This target is an ATP12 family chaperone protein from bacteria, and the binder is a 68-residue minibinder.

Target sequence: ASKIALPKRFYANVSVAPRDDAFAILLDGRPVRTPRQSPLALPTREAADLVAEEWRAQAELIDPSTMPVTRLVNAAIDEGSI
Starting binder sequence: SFVEMLKREALGQKREVIARARELGLSEGEEARALRKWVRTVRPALEIFKQMGLISDDEIEEILNFLQ

The two are predicted to dock like this:
Amino acid sequence: ASKIALPKRFYANVSVAPRDDAFAILLDGRPVRTPRQSPLALPTREAADLVAEEWRAQAELIDPSTMPVTRLVNAAIDEGSI
Amino acid sequence: SFVEMLKREALGQKREVIARARELGLSEGEEARALRKWVRTVRPALEIFKQMGLISDDEIEEILNFLQ
Repeated sequence: ASKIALPKRFYANVSVAPRDDAFAILLDGRPVRTPRQSPLALPTREAADLVAEEWRAQAELIDPSTMPVTRLVNAAIDEGSI
Repeated sequence: SFVEMLKREALGQKREVIARARELGLSEGEEARALRKWVRTVRPALEIFKQMGLISDDEIEEILNFLQ
């Protein structure tokens, strides 16, 4: 059987910063991108904060199964809906 | 459609929760708690999309009913 290795958490700080007309998620000041390499950003700070909290809550490993909001947002961005 | 994309992604997430619970040998009650916790995180995501004008309250209900 195969298994998927989860990436180690490489960041200490998660922040939300205004970028253009949206709010981007930053890890140690660097913007997060979706799997298809679009900016991970949302139109309100409140929405971005929900995403940012999932990134803050990661422990030693980044575990996508604990990040349902981020995954739904990634899908919406990468499908071209937002 | 956007609603169908959300259903597809969310259903995949639900299946992952169930599969992980079974891999870990969780009891029936522990699995149910994991699913309830997951649903509680999905609803805020759907509210984000409603605030953006991409889905309605009726569509949120449709998605949540689909995931039951």

Every structure and every effect on binding described here was computed, by scoring the interfaces that a structure prediction model produced; nothing was measured.

The first step paired Leu6Val + Glu16Asn, both on the binder's helix 1. Leu6 only grazed the target's Leu72, while Glu16 formed a salt bridge with the target's Arg71. Flagging Leu6Val + Glu16Asn: probably indistinguishable from the starting design in predicted affinity, so the start remained the working design. Val6 still grazed Leu72, but Asn16 held no steady contact. Asparagine has no charge to offer Arg71, which suggests that this salt bridge added little to the predicted binding.

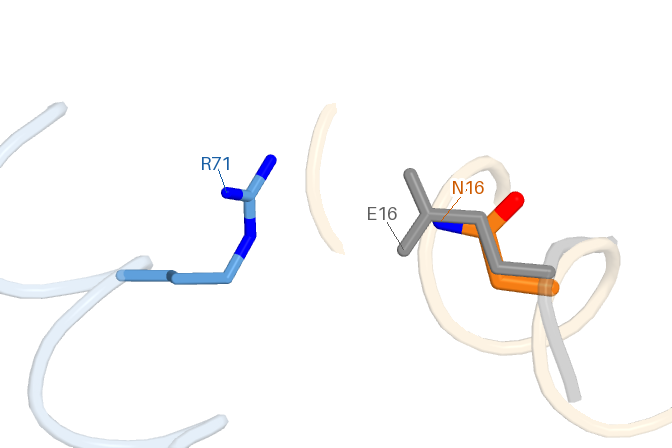
Close-up of Glu16Asn near the target's Arg71, with the old side chain in gray, the new one in orange and the target in blue. Throughout, dashed lines are the polar contacts of just the one model drawn; the description keeps to bonds found in a majority of the models.

The second step moved to helix 2 with Trp38Phe + Met52Arg. Trp38 lay against the target's Pro68, and Met52 against the target's Pro43 and Ile82. The double variant was predicted to bind the target far less tightly than the working design, and it was set aside. Phe38 had no steady contact, and Arg52 kept Pro43 but lost Ile82. Elsewhere, Glu9 lost its salt bridge with Arg71, and Leu54 lost Ile82. A charged side chain probably suits this nonpolar spot poorly, but the pair was tested together, so the loss can't be assigned to either substitution.

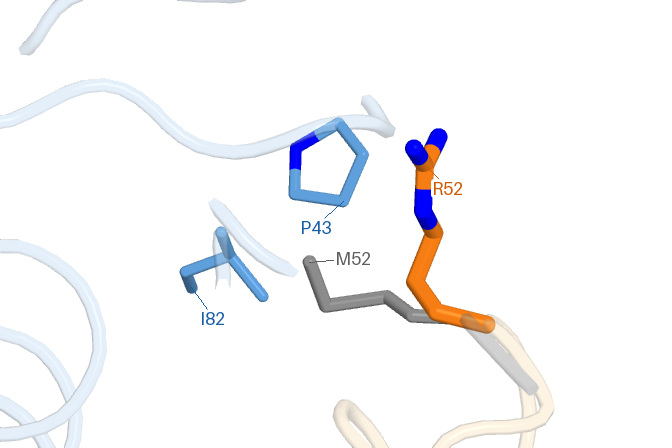
Close-up of Met52Arg beside the target's Pro43 and Ile82.

The third step was a single substitution, Phe49Tyr, on helix 2. Phe49 sat against the target's Leu72, Val73 and Ala76, all nonpolar. Once Phe49Tyr was in the sequence, predicted affinity was much lower, and the working design kept its phenylalanine. The model could not place the tyrosine variant on the target with confidence, so there were no new contacts to read. The two side chains differ by one hydroxyl, and the likely reason is that this polar group is unwelcome among nonpolar neighbors.

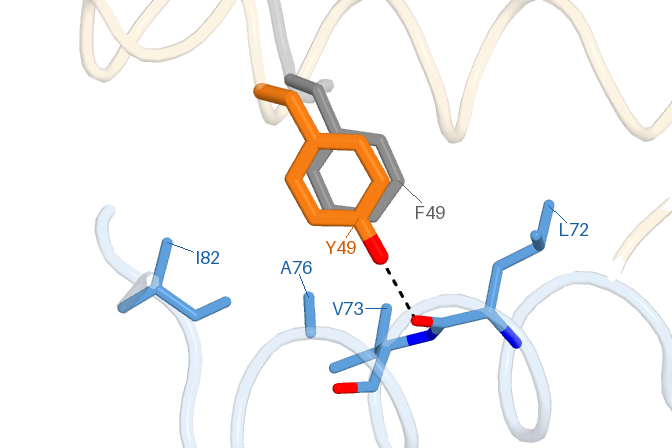
Close-up of Phe49Tyr among the target's Leu72, Val73, Ala76 and Ile82.

The fourth step combined Glu9Arg on helix 1 with Thr41Lys on helix 2. Glu9 made a salt bridge with the target's Arg71 and also touched Leu72; Thr41 rested on the target's Pro68. Flagging Glu9Arg + Thr41Lys: probably tighter than the working design, by prediction, and both substitutions were carried forward. Arg9 now lay against the target's Ala75 and formed a salt bridge with Glu79. Lys41 kept Pro68 and added a hydrogen bond to the backbone of Thr66. New polar partners for both side chains may explain the gain, though this step doesn't show how it was shared.

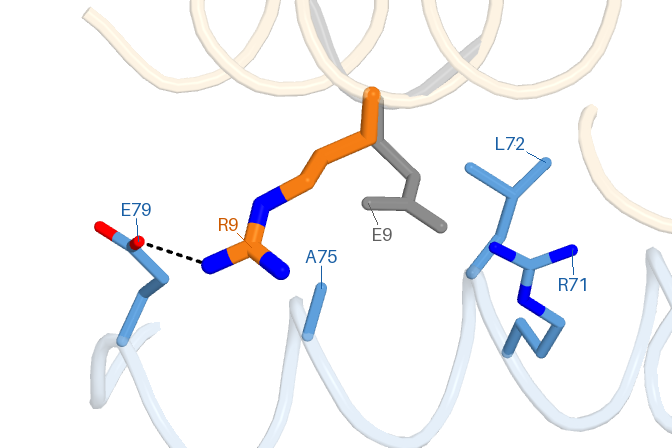
Close-up of Glu9Arg near the target's Arg71, Leu72, Ala75 and Glu79.

The fifth step was Arg20Lys, on helix 1. In the working design of that moment, Arg20 had no steady contact with the target. The Arg20Lys variant was predicted to bind the target about as well as the working design, which stayed as it was. Lys20 had no steady contact either. One positively charged side chain had replaced another, so a flat result is unsurprising.

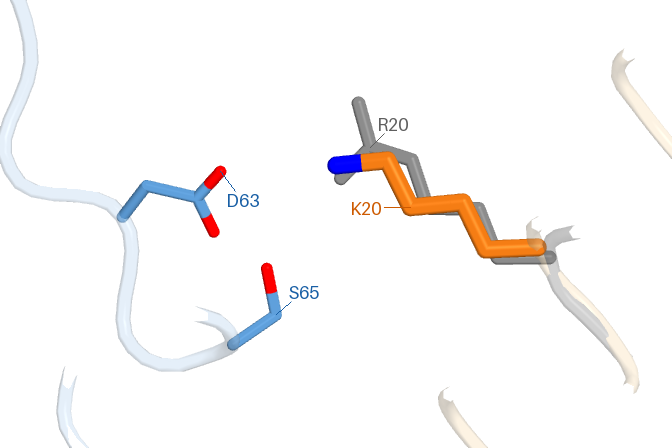
Close-up of Arg20Lys near the target's Asp63 and Ser65.

The sixth step was Ile48Met, on helix 2. Ile48 packed against the target's Ala47 and Leu50. Once Ile48Met was in the sequence, predicted affinity was higher, and Met48 joined the working design. The new side chain kept both neighbors and also reached the target's Leu42. Methionine is long, flexible and nonpolar, and the extra nonpolar contact is a plausible source of the gain.

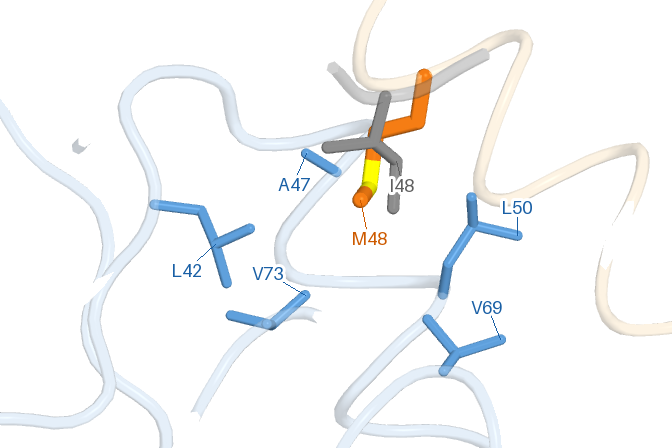
Close-up of Ile48Met near the target's Leu42, Ala47, Leu50, Val69 and Val73.

The seventh step returned to position 16 with Glu16Tyr. Glu16 still formed its salt bridge with the target's Arg71. Flagging Glu16Tyr: probably indistinguishable from the working design in predicted affinity, so glutamate stayed. Tyr16 gave up the salt bridge and lay against the target's Pro64 and Ser65. Nearby, Gln13 gained contact with Arg71 and Leu72 but lost its hydrogen bond to the backbone of Pro68, and at the far end Leu54 lost Ile82. These gains and losses may simply have offset one another.

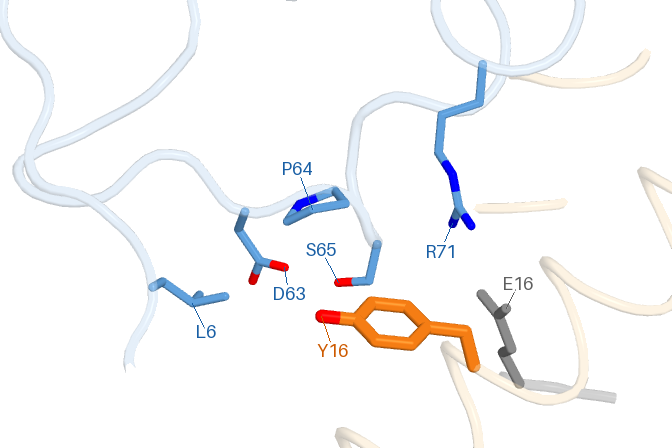
Close-up of Glu16Tyr near the target's Leu6, Asp63, Pro64, Ser65 and Arg71.

The eighth step joined Ala10Phe on helix 1 to Gln51Asn on helix 2. Ala10 just brushed the target's Leu72, and Gln51 had no steady contact. The double variant was predicted to bind the target far less tightly than the working design, and neither substitution was kept. The complex could not be modelled with confidence, so no contacts can be compared. Phenylalanine is much bulkier than alanine and may not have fitted, but the pair leaves that unproven.

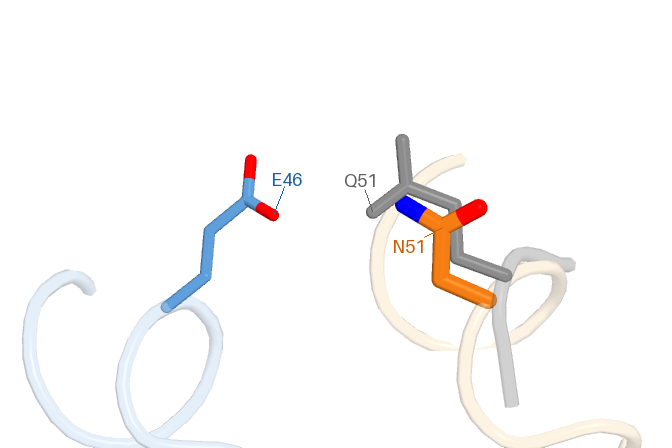
Close-up of Gln51Asn near the target's Glu46, with the variant laid onto the earlier design's pose.

The ninth step was Phe2His + Met48Phe. Phe2, on helix 1, packed against the target's Ala76 and Ser81; Met48 covered Leu42, Ala47 and Leu50. Once Phe2His + Met48Phe were in the sequence, predicted affinity was much lower, and the working design kept Phe2 and Met48. His2 held only Ser81, Phe48 held only Ala47, and the binder's Met5 lost the target's Ala75. Histidine is more polar than phenylalanine, and the rigid ring at position 48 touched less than flexible methionine had. Either change could have done the harm.

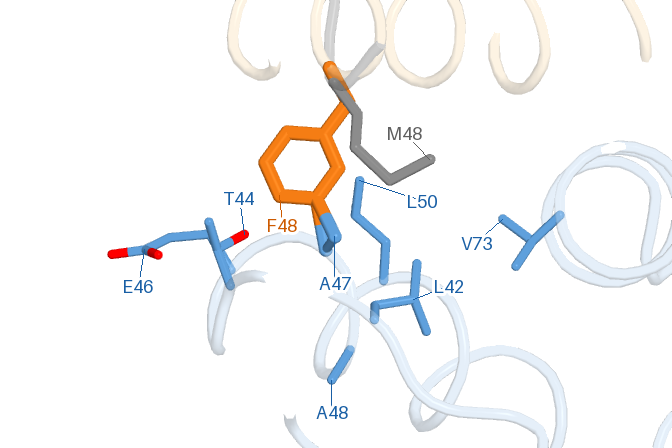
Close-up of Met48Phe near the target's Leu42, Thr44, Glu46, Ala47, Ala48, Leu50 and Val73.

The tenth step was Glu23Ser + Lys41Arg. Glu23, on helix 1, barely reached the target's Ala1, while Lys41 had its hydrogen bond to the backbone of Thr66 and its contact with Pro68. Flagging Glu23Ser + Lys41Arg: probably indistinguishable from the working design in predicted affinity, so neither was adopted. Ser23 had no steady contact. Arg41 stayed on Pro68 and exchanged the hydrogen bond for a salt bridge with the target's Glu54. One polar contact seems to have stood in for another.

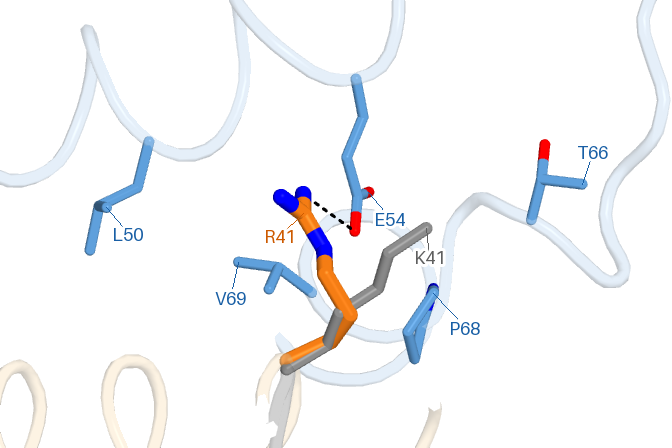
Close-up of Lys41Arg near the target's Leu50, Glu54, Thr66, Pro68 and Val69.

The eleventh step was Pro44Leu, within helix 2. Pro44 made only marginal contact with the target's Leu50. The Pro44Leu variant was predicted to bind the target more tightly than the working design, and Leu44 was carried forward. Its own contact was just as marginal. Gln13 gained the target's Arg71, while the binder's Arg8 lost a salt bridge with Glu79. The contacts don't account for the gain. Proline fits poorly inside a helix, so a better-formed helix 2 is a reasonable guess.

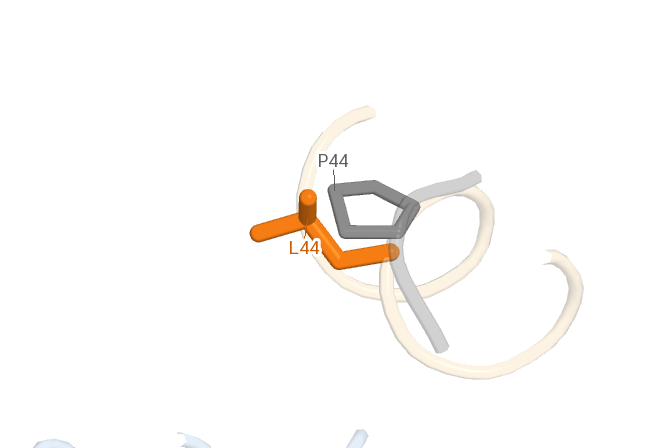
Close-up of Pro44Leu, where no target residue is close enough to be drawn.

The twelfth step was Arg20Lys + Leu44Ala. By now Arg20 did have contacts: it packed against the target's Leu6 and Ser65 and formed a salt bridge with Asp63. Leu44 still only skimmed Leu50. Once Arg20Lys + Leu44Ala were in the sequence, predicted affinity was essentially unchanged, and the working design stood. Lys20 kept the salt bridge and made a hydrogen bond to Ser65, though it lost Leu6. Ala44 skimmed Leu50 as before, and Gln13 lost Arg71. Lysine's positive charge still suited Asp63, and alanine, like leucine, is at home in a helix.

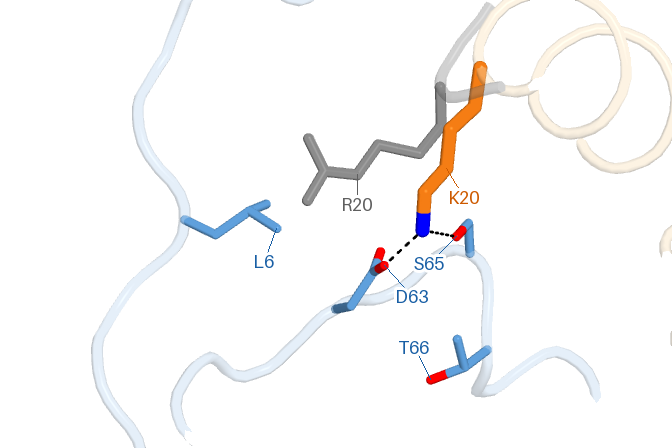
Close-up of Arg20Lys near the target's Leu6, Asp63, Ser65 and Thr66.

The thirteenth step was Phe2Met + Leu6Glu, both on helix 1. Phe2 packed against the target's Ala76 and Ser81, and Leu6 grazed Leu72. Flagging Phe2Met + Leu6Glu: probably much looser than the working design, by prediction, so both original residues stayed. The model found no reliable placement for the variant. A negative charge at position 6, close to nonpolar Leu72, is one likely problem, but the loss of the aromatic ring at position 2 can't be excluded.

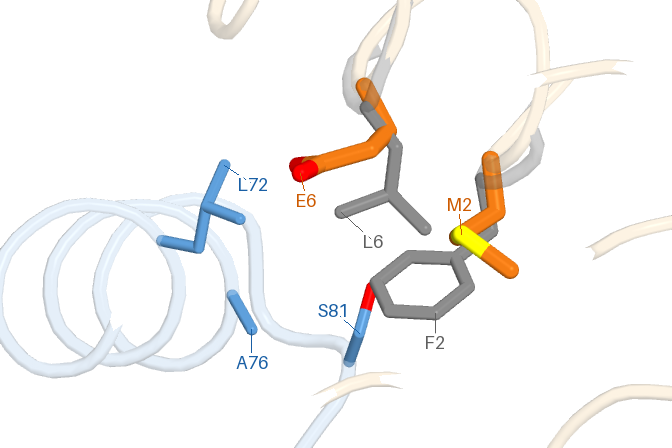
Close-up of Phe2Met and Leu6Glu near the target's Leu72, Ala76 and Ser81, with the variant laid onto the earlier design's pose.

The fourteenth step was Glu16Leu. Glu16 was still paired with the target's Arg71. The Glu16Leu variant was predicted to bind the target about as well as the working design, so glutamate was retained. Leu16 packed against the target's Pro64 and Ser65 instead. Arg8 regained its salt bridge with Glu79, Val17 touched Ser65, and Arg20 packed on Asp63. Nonpolar contact appears to have made up for the lost charge pair.

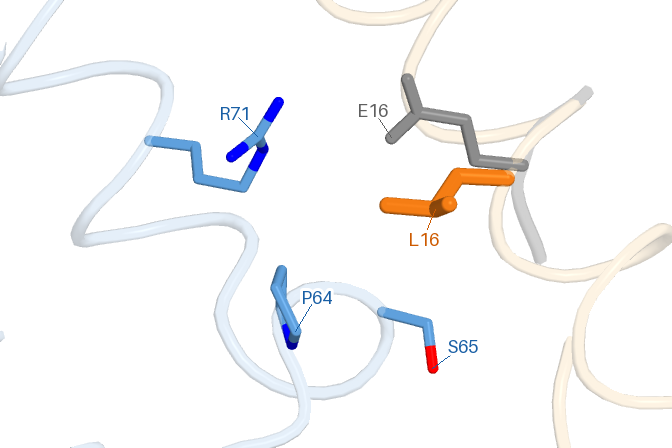
Close-up of Glu16Leu near the target's Pro64, Ser65 and Arg71.

The fifteenth step was Glu23Phe. Glu23 had only marginal contact with the target's Ser2 and Ile4. Once Glu23Phe was in the sequence, predicted affinity was about the same, and the working design did not change. Phe23 found no steady contact, and Gln13 lost Arg71. A side chain that touches so little probably has little to lose.

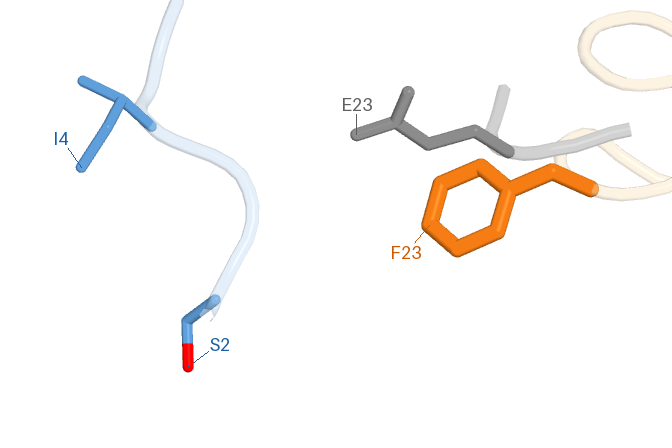
Close-up of Glu23Phe near the target's Ser2 and Ile4.

The sixteenth step was Glu23Lys, which reversed the charge at that same marginal position. Flagging Glu23Lys: probably indistinguishable from the working design in predicted affinity, so glutamate stayed again. Lys23 had no steady contact. Lys41 gained a salt bridge with the target's Glu54, while Gln13 lost Arg71. Even the sign of the charge seemed to matter little here.

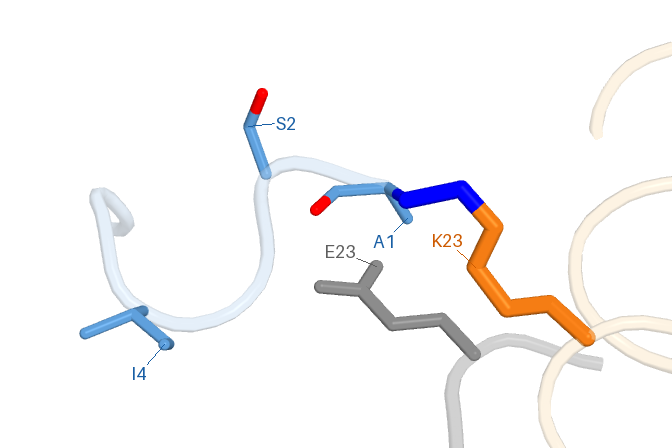
Close-up of Glu23Lys near the target's Ala1, Ser2 and Ile4.

The seventeenth step was Lys41Asp. Lys41 made its hydrogen bond to the backbone of Thr66 and lay against Pro68. The Lys41Asp variant was predicted to bind the target about as well as the working design, and lysine was kept. Asp41 stayed on Pro68 but brought a negative charge near the target's Glu54, and Gln13 lost Arg71. Like charges repel, so a loss might have been expected; the contacts don't explain why none was predicted.

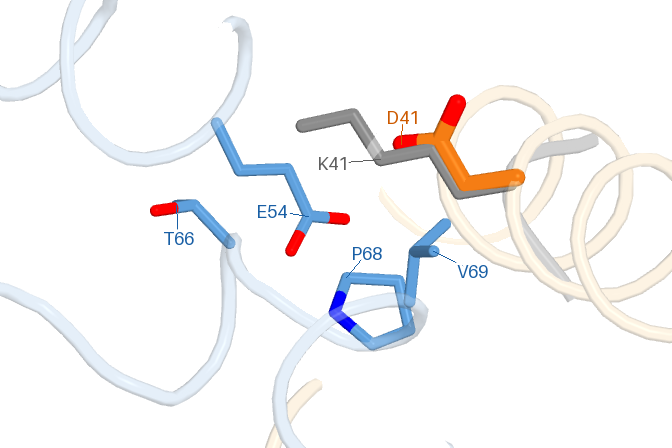
Close-up of Lys41Asp near the target's Glu54, Thr66, Pro68 and Val69.

The eighteenth step was Ala10Ser + Arg20Gln, both on helix 1. Ala10 brushed the target's Leu72, and Arg20 had its salt bridge with Asp63 and its packing on Leu6 and Ser65. Once Ala10Ser + Arg20Gln were in the sequence, predicted affinity was essentially unchanged, and neither was adopted. Ser10 brushed Leu72 as before. Gln20 kept only a hydrogen bond to Ser65, while Arg8 regained Glu79. Serine is nearly as small as alanine, and the salt bridge at position 20 seems dispensable.

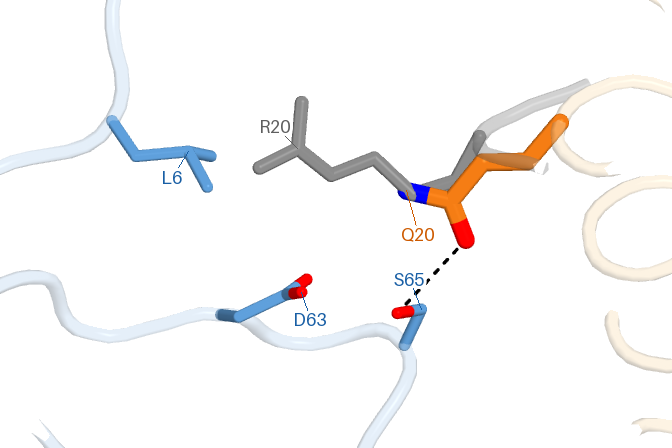
Close-up of Arg20Gln near the target's Leu6, Asp63 and Ser65.

The best design overall was therefore the working design left by the eleventh step. It carried Glu9Arg, Thr41Lys, Pro44Leu and Ile48Met, and was predicted to bind far more tightly than the start.

Final binder sequence: SFVEMLKRRALGQKREVIARARELGLSEGEEARALRKWVRKVRLALEMFKQMGLISDDEIEEILNFLQ

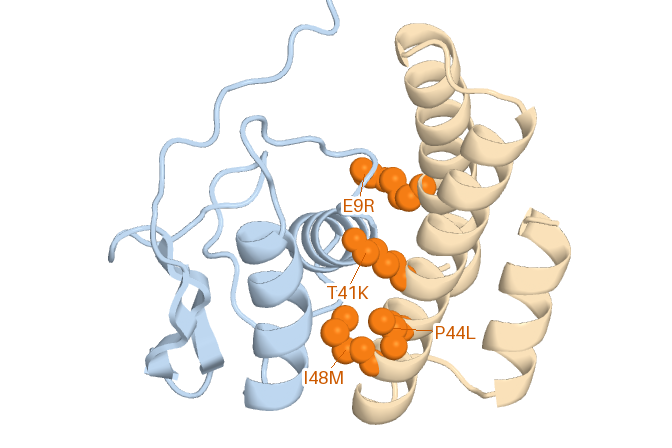
The whole final complex, with the target in pale blue, the binder in pale orange and the side chains that differ from the start shown as orange spheres.

What, then, does this target want from a binder? Above all, the predictions favor nonpolar side chains from helix 2 against its nonpolar surface. Position 49 gave the clearest lesson: phenylalanine against Leu72, Val73 and Ala76, without even an added hydroxyl. Position 48 favored a long, flexible methionine over isoleucine, reaching Leu42, Ala47 and Leu50; phenylalanine there did badly, though only alongside Phe2His. Phe2, Trp38 and Met52 are best left alone, since every variant that changed them was predicted to be much weaker, but always with a second substitution present.

Charge helps more selectively. Arginine at position 9, near Ala75 and Glu79, came with a predicted gain, shared in an unknown way with Lys41. Position 41 later accepted arginine (alongside Glu23Ser) and aspartate with little change, so its lysine is probably not critical. Positions 16, 20 and 23 were similarly tolerant and are reasonable places to adjust other properties of the binder.

Within helix 2, the predictions favor leucine over proline at position 44, and alanine seemed to serve about as well. The things to avoid are polar groups facing the Leu72, Val73 and Ala76 patch and, more tentatively, a charge at position 6 or 52 or a bulky ring at position 10.